# Side-chain replacements in a minibinder against D-erythrulose-4-phosphate isomerase

The target was D-erythrulose-4-phosphate isomerase from Pectobacterium atrosepticum.

Target sequence: MLSIAIGADSAAIDLKNTITDYLQQKGLTVTDYSYDPTGENPIYPDVAYTLAHAIKDGKHQRGILLCGTGIGMCIVANKVNGIRAAQCHDTYSAQRARKSNNAQVIALGARVIGPELAKEIIGAWLDAEFEGGGSAPKVEKIGYYEHQEKHQ

Starting binder sequence: QTRKERLEAEMASLRAQIRSLEKLQNRLFARAEPASVEKIRLKKAGGGGEYAGEIRALERRIAVLMDRKAALSKRISALRDQLYSVMGLYHQ

This is the structural model for those sequences.
């Protein structure tokens, strides 16, 4: 896994820095989408939108979005066509988000979990790969309904 | 019926094309990973730029592979849009 996108709003900058260091120690390239071109930290919808599009455009394999709860980041990322984002605060959900749902984006809340659990959750998600099989037609159907809603 | 059989064949073809391109993406990633690992190793070993030429060569190789991977992502997305359109016709 070569290239990870990360992004945080003001509630999660410290957690974002901790996770960035963790990922770099694992030998991963990390690109930070927390700041706009002027160097400011925009509101969470702008961070999530920009990061999700970078993944959609193929610039990164996976993305990590961090805010107070992870909820808003997840909602916004899922508005970007072709992106599947999952908010996960346990390792089992994080594994299944990738293995079953082929999630490209994970979202976490800095007010919900501490940095050691965040590392465990992200590690479990990064070690997981989409299993295909019976999950493949279900993920395909998610994309079909998304397409149907935007072109109906 | 012949219409449904034609649409099923088209969906199968699109799925096969998507799988083929995803497999190619995985091969590009697998080729880039050793170069990324070696780049990190040389940066740590060199300290002050001793391996700058080798690092630039690795960076160029990684960049070419990642650009090709990104181009494949766009092609896969277009094929998925076609697949979803055919799925819509099939369920009419």
């Amino acid at each position: 896994m070569l290239s990870i996108a990360i992004g945080a709003d003001s509630a999660a900058i410290d957690l974002k820095n901790t996770i960035t260091d963790y990922l770099q120690q694992k030998g991963l390239t990390v690109t930070d989408y927390s700041y706009d071109p002027t160097g400011e930290n925009p509101i969470y919808p702008d961070v999530a939108y920009t990061l999700a599009h970078a993944i959609k455009d193929g610039k990164h394999q996976r993305g990590i979005l961090l805010c107070g709860t992870g909820i808003g980041m997840c909602i916004v990322a899922n508005k970007v066509n072709g992106i599947r984002a999952a908010q996960c605060h346990d390792t089992y959900s994080a594994q299944r988000a990738r293995k079953s749902n082929n999630a490209q984006v994970i979202a976490l809340g800095a007010r919900v979990i501490g940095p050691e659990l965040a590392k465990e959750i992200i590690g479990a998600w990064l070690d997981a790969e989409f299993e295909g099989g019976g999950s493949a037609p279900k993920v395909e159907k998610i994309g079909y309904y998304e397409h149907q809603e935007k072109h109906q | 019926q012949t219409r449904k059989e034609r649409l099923e064949a088209e969906m199968a073809s699109l799925r096969a094309q998507i799988r083929s391109l995803e497999k190619l993406q995985n091969r590009l990633f697998a080729r880039a990973e050793p170069a990324s690992v070696e780049k990190i190793r040389l940066k740590k070993a060199g300290g002050g730029g001793e391996y700058a030429g080798e690092i630039r060569a690795l960076e160029r190789r990684i960049a070419v592979l990642m650009d090709r991977k990104a181009a494949l992502s766009k092609r896969i997305s277009a094929l998925r849009d076609q697949l979803y359109s055919v799925m819509g016709l099939y369920h009419q």

All structures and outcomes here were computed rather than measured, and real binding may differ.

1. The first variant changed the binder's alanine 70 to lysine and tyrosine 84 to arginine, and predicted affinity fell sharply. Both sat on the second helix, where Ala70 had only grazed target Asp57, while Tyr84 had lain against Gly143, Tyr144 and His147 of a target helix. The variant could not be placed reliably. Losing the ring seemed the likelier cause, although the replacements were not separated.

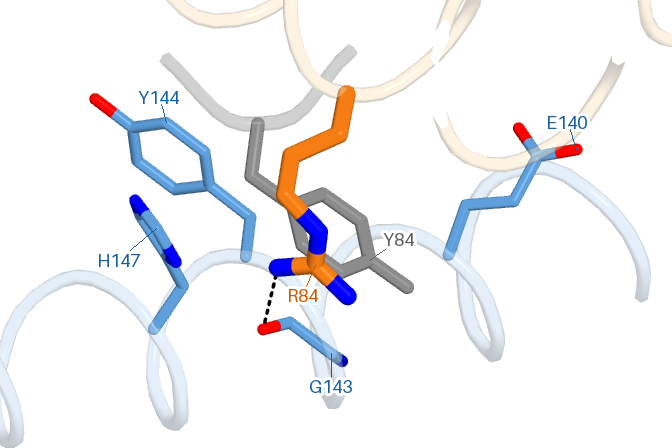
Tyrosine 84 to arginine, with the old side chain gray, the new one orange, and target Glu140, Gly143, Tyr144 and His147 blue. Only one of the repeated predictions is pictured each time, with dashes for its possible hydrogen bonds; the description keeps to bonds found in a majority of the models.

2. Changing tyrosine 84 to serine and methionine 87 to threonine was predicted to diminish binding greatly. Met87, a turn beyond Tyr84, had rested on target Glu140 and Tyr144. No dependable binding mode emerged, plausibly because two short polar side chains could not cover the same surface.

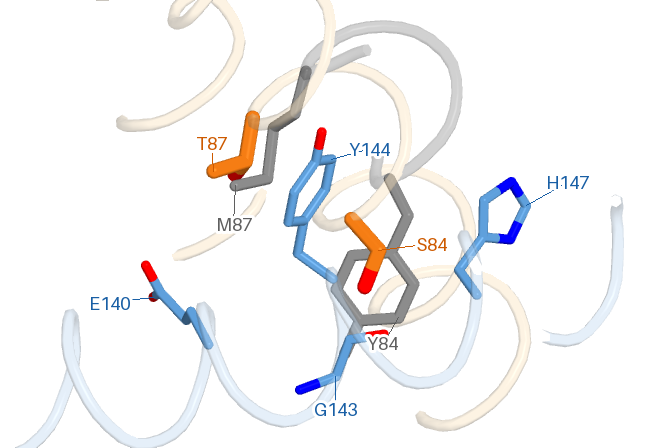
Tyrosine 84 to serine and methionine 87 to threonine, with target Glu140, Gly143, Tyr144 and His147.

3. Methionine 66 to lysine with methionine 87 to glutamine was computed to be favorable, and this became the working design. Gln87 kept the packing on target Glu140 and Tyr144 and added a hydrogen bond to Glu140, while position 66 traded a marginal contact with target Leu2 for one with Lys59. On the binder's first helix, Phe29 gained packing on target Lys59 and His60, and Glu33 on target Ser3. Neither replacement could be credited alone.

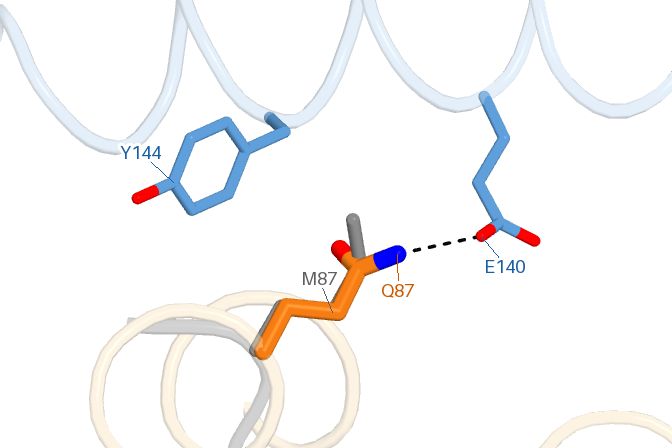
Methionine 87 to glutamine, beside target Glu140 and Tyr144.

4. With valine 37 to leucine and tyrosine 84 to serine, predicted binding was far weaker. Val37, on the first helix, had brushed target Gly27 and Thr29. The new complex was too uncertain to interpret, but suspicion again fell on removing the Tyr84 ring.

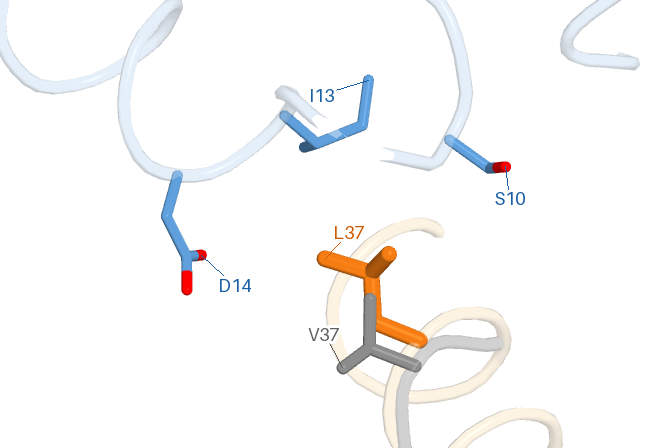
Valine 37 to leucine, with the old binder overlaid on the new pose near target Ser10, Ile13 and Asp14.

5. Tyrosine 84 to histidine plus glycine 88 to isoleucine was expected to hurt badly. Gly88 had sat just within reach of target Tyr144, and the variant had no trustworthy placement. The smaller, more polar ring may have substituted poorly for tyrosine, or isoleucine may have crowded the target helix.

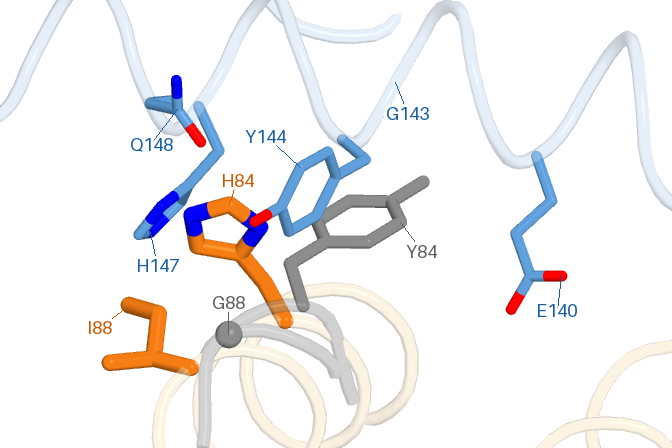
Tyrosine 84 to histidine and glycine 88 to isoleucine, with target Glu140, Gly143, Tyr144, His147 and Gln148.

6. Predicted affinity fell on changing serine 36 to threonine and alanine 70 to lysine. Thr36 packed against target Thr29, which serine had only skimmed, and Lys70 stayed marginal to target Asp57. Despite added packing elsewhere, binder Ser73 lost its contact with target Asp57 and its hydrogen bond to the Gly58 backbone, which may have outweighed the gains.

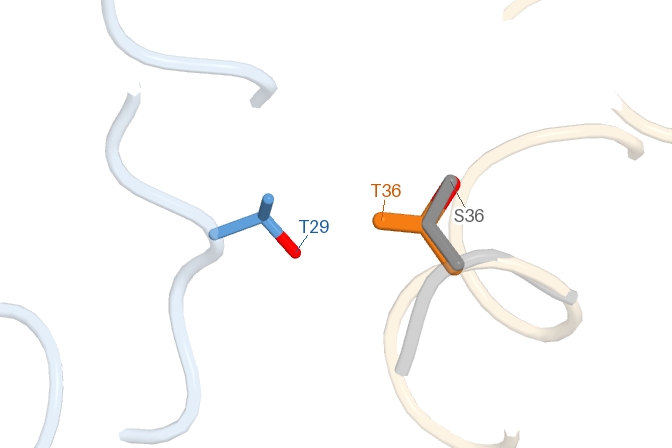
Serine 36 to threonine, beside target Thr29.

7. Glutamine 87 to methionine together with histidine 91 to glutamate was predicted to boost binding, and both were carried forward. The restored methionine gave up the hydrogen bond to target Glu140 but still packed there and on Tyr144. Position 91 exchanged a faint contact with target Lys141 for one with Tyr144. A negative charge near that lysine might have helped, but the contacts offered no clear explanation.

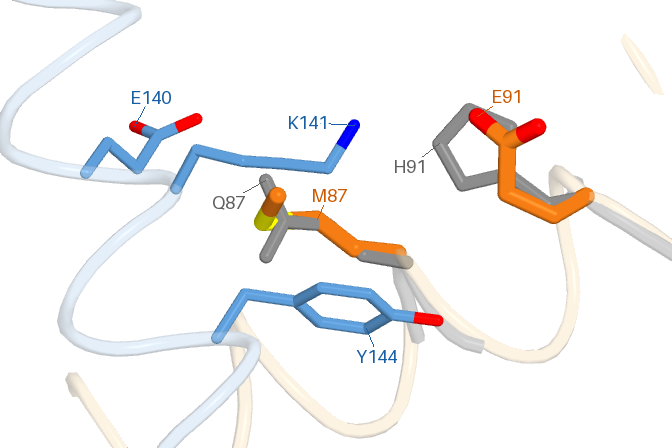
Glutamine 87 to methionine and histidine 91 to glutamate, with target Glu140, Lys141 and Tyr144.

8. The pairing of glutamate 33 to leucine and proline 34 to methionine was computed to be highly unfavorable. Glu33 had packed against target Met1 and Ser3 and hydrogen-bonded to Ser3 and Thr29, whereas Pro34 had scarcely met target Met1. No reliable complex was obtained. Leucine's inability to make those hydrogen bonds was a plausible cause, though removing proline could also have reshaped the helix.

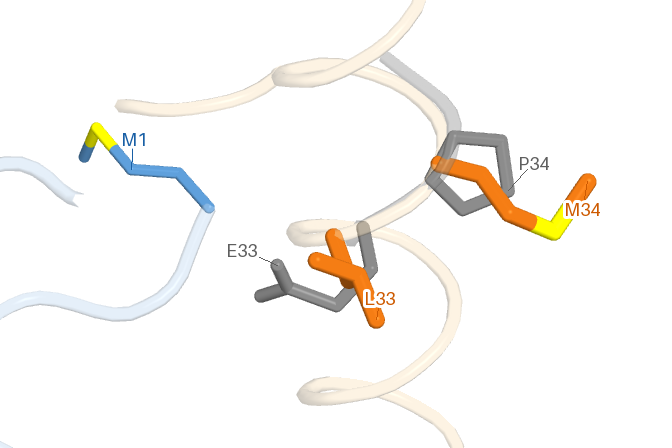
Glutamate 33 to leucine and proline 34 to methionine near target Met1, with the old binder superposed on the new pose.

9. Leucine 83 to histidine left predicted affinity about the same, so the working design kept leucine. Both side chains lay against target Glu140, suggesting some tolerance for polarity here. New contacts elsewhere, including a salt bridge from binder Asp81 to target Lys150, brought no net benefit.

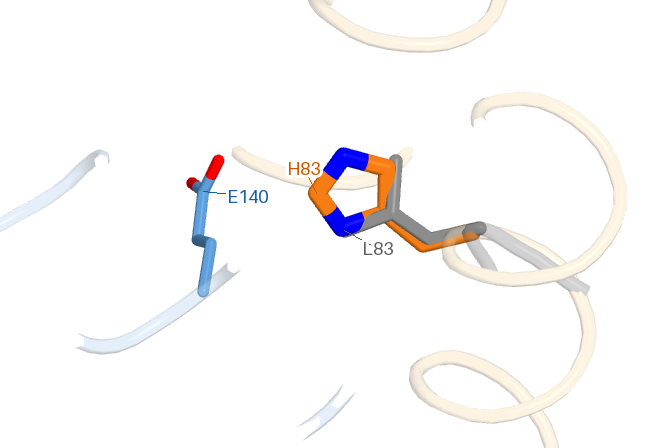
Leucine 83 to histidine, beside target Glu140.

10. With serine 36 to lysine, predicted affinity rose, and the replacement joined the working design. The longer side chain reached target Ser3 and Lys59 as well as Thr29, though all only lightly, and binder Asn26 gained a hydrogen bond to target Gln61. The gain belonged to this single replacement, but such modest contacts did not fully explain it.

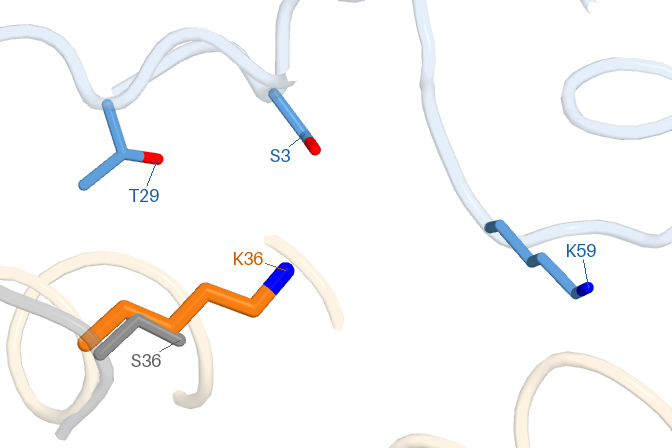
Serine 36 to lysine, with target Ser3, Thr29 and Lys59.

11. Lysine 69 to isoleucine was computed to be neutral and was not retained. On the second helix, lysine had skirted target Asp57 and Gly58, while isoleucine settled against Gly58. Binder Ser85 gained a hydrogen bond to target His147, but Asn26 lost its bond to target Gln61 and Ser73 its packing on target Asp57, perhaps an even trade.

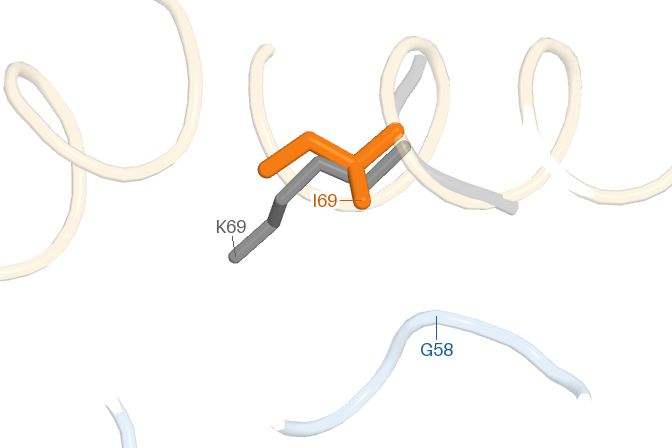
Lysine 69 to isoleucine, beside target Gly58.

12. Combining glutamine 25 to arginine with lysine 69 to isoleucine left predicted binding essentially unchanged, and neither was kept. Ile69 again rested on target Gly58, which Gln25 had grazed, while Arg25 found no consistent partner. Given the preceding variant, the arginine appeared to matter little.

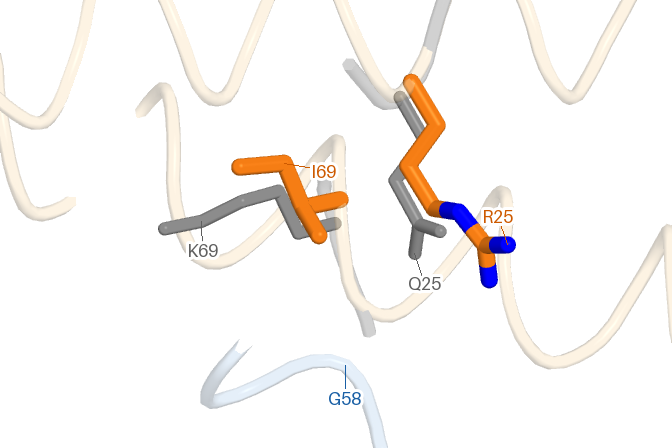
Lysine 69 to isoleucine and glutamine 25 to arginine, with target Gly58.

13. Asparagine 26 to glutamate and phenylalanine 29 to asparagine made predicted binding much weaker. Phe29 had spanned target Ser3, Lys59, His60 and Gln61; Asn29 held only Gln61, albeit with a hydrogen bond. Glu26 made no lasting contact, and binder Glu33 lost its hydrogen bonds. Because the Asn26 bond had vanished harmlessly in variants 11 and 12, the missing phenyl ring seemed the better explanation, though the new charge could have contributed.

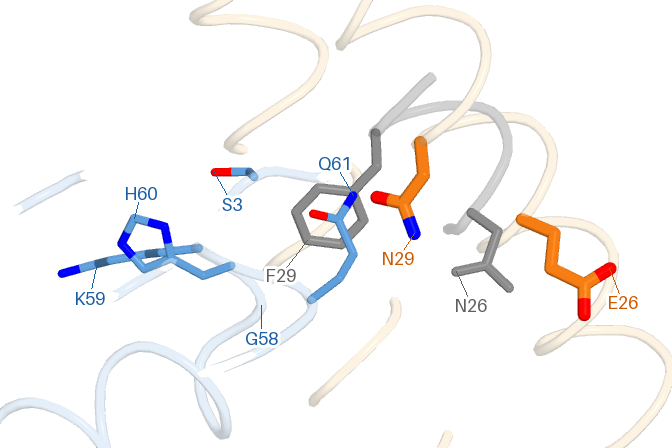
Phenylalanine 29 to asparagine and asparagine 26 to glutamate, with target Ser3, Gly58, Lys59, His60 and Gln61.

14. Arginine 15 to asparagine was predicted to diminish binding severely. The salt bridge from the first helix to target Glu140 disappeared and the binder shifted, leaving Asn15 against target Pro137. Binder Ile18 and Arg19 found target Glu140 and Phe130, respectively, but binder Asn26 and Glu33 lost their hydrogen bonds. The charge pair had probably helped hold the whole helix in register.

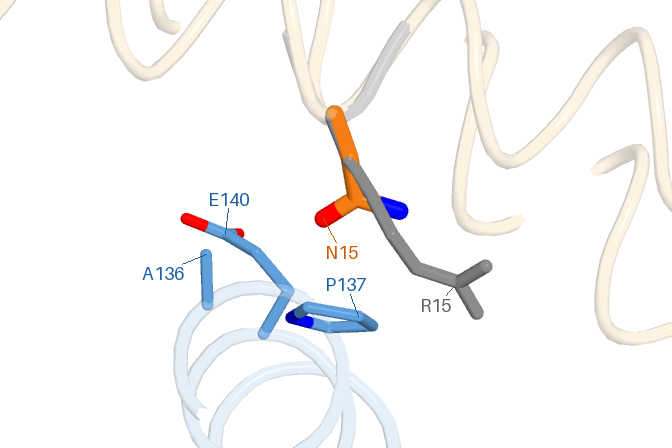
Arginine 15 to asparagine, with the old binder overlaid on the new pose near target Ala136, Pro137 and Glu140.

15. Glycine 88 to alanine was expected neither to help nor to hurt, and glycine stayed. Alanine kept the glancing contact with target Tyr144 and added another with Gln148, so there appeared to be room for a methyl group but little reward.

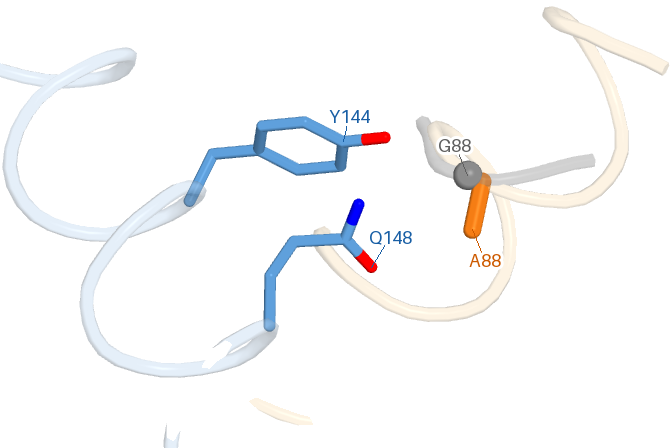
Glycine 88 to alanine, beside target Tyr144 and Gln148.

The best design overall was variant 10, with a confidently modelled interface and far stronger predicted binding than the start. It carried serine 36 to lysine, methionine 66 to lysine and histidine 91 to glutamate, position 87 having returned to methionine.

Final binder sequence: QTRKERLEAEMASLRAQIRSLEKLQNRLFARAEPAKVEKIRLKKAGGGGEYAGEIRALERRIAVLKDRKAALSKRISALRDQLYSVMGLYEQ

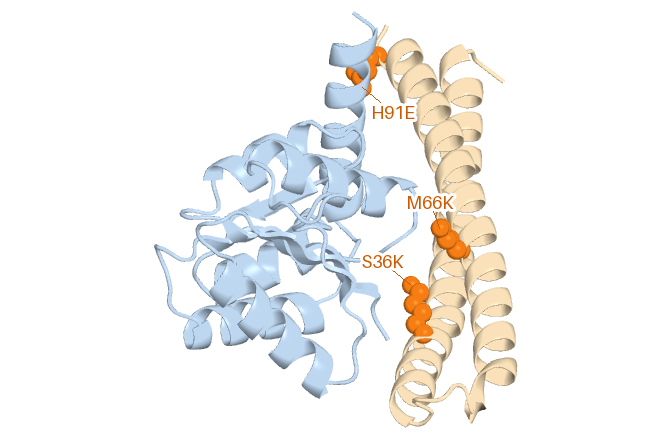
The final complex, with the target pale blue, the binder pale orange, and side chains that differ from the start as orange spheres.

Taken together, the predictions favored a binder that held two patches. Against the target helix running through Glu140 and His147, they favored a salt-bridging arginine at binder position 15 and a broad tyrosine ring at 84. Nearby, leucine or histidine served at 83, methionine or glutamine at 87, and glycine or alanine at 88. Against the target's N-terminus, Thr29 and the loop around His60, they favored an aromatic phenylalanine at binder position 29 and a hydrogen-bonding glutamate at 33, with lysine at 36 on the rim.

The clearest thing to avoid was losing the Arg15 salt bridge. Every variant that replaced binder Tyr84, Phe29 or Glu33 also had far weaker predicted binding, although each carried a second replacement. Extra contacts alone were a poor guide, and the favored designs kept these anchors while varying the residues around them.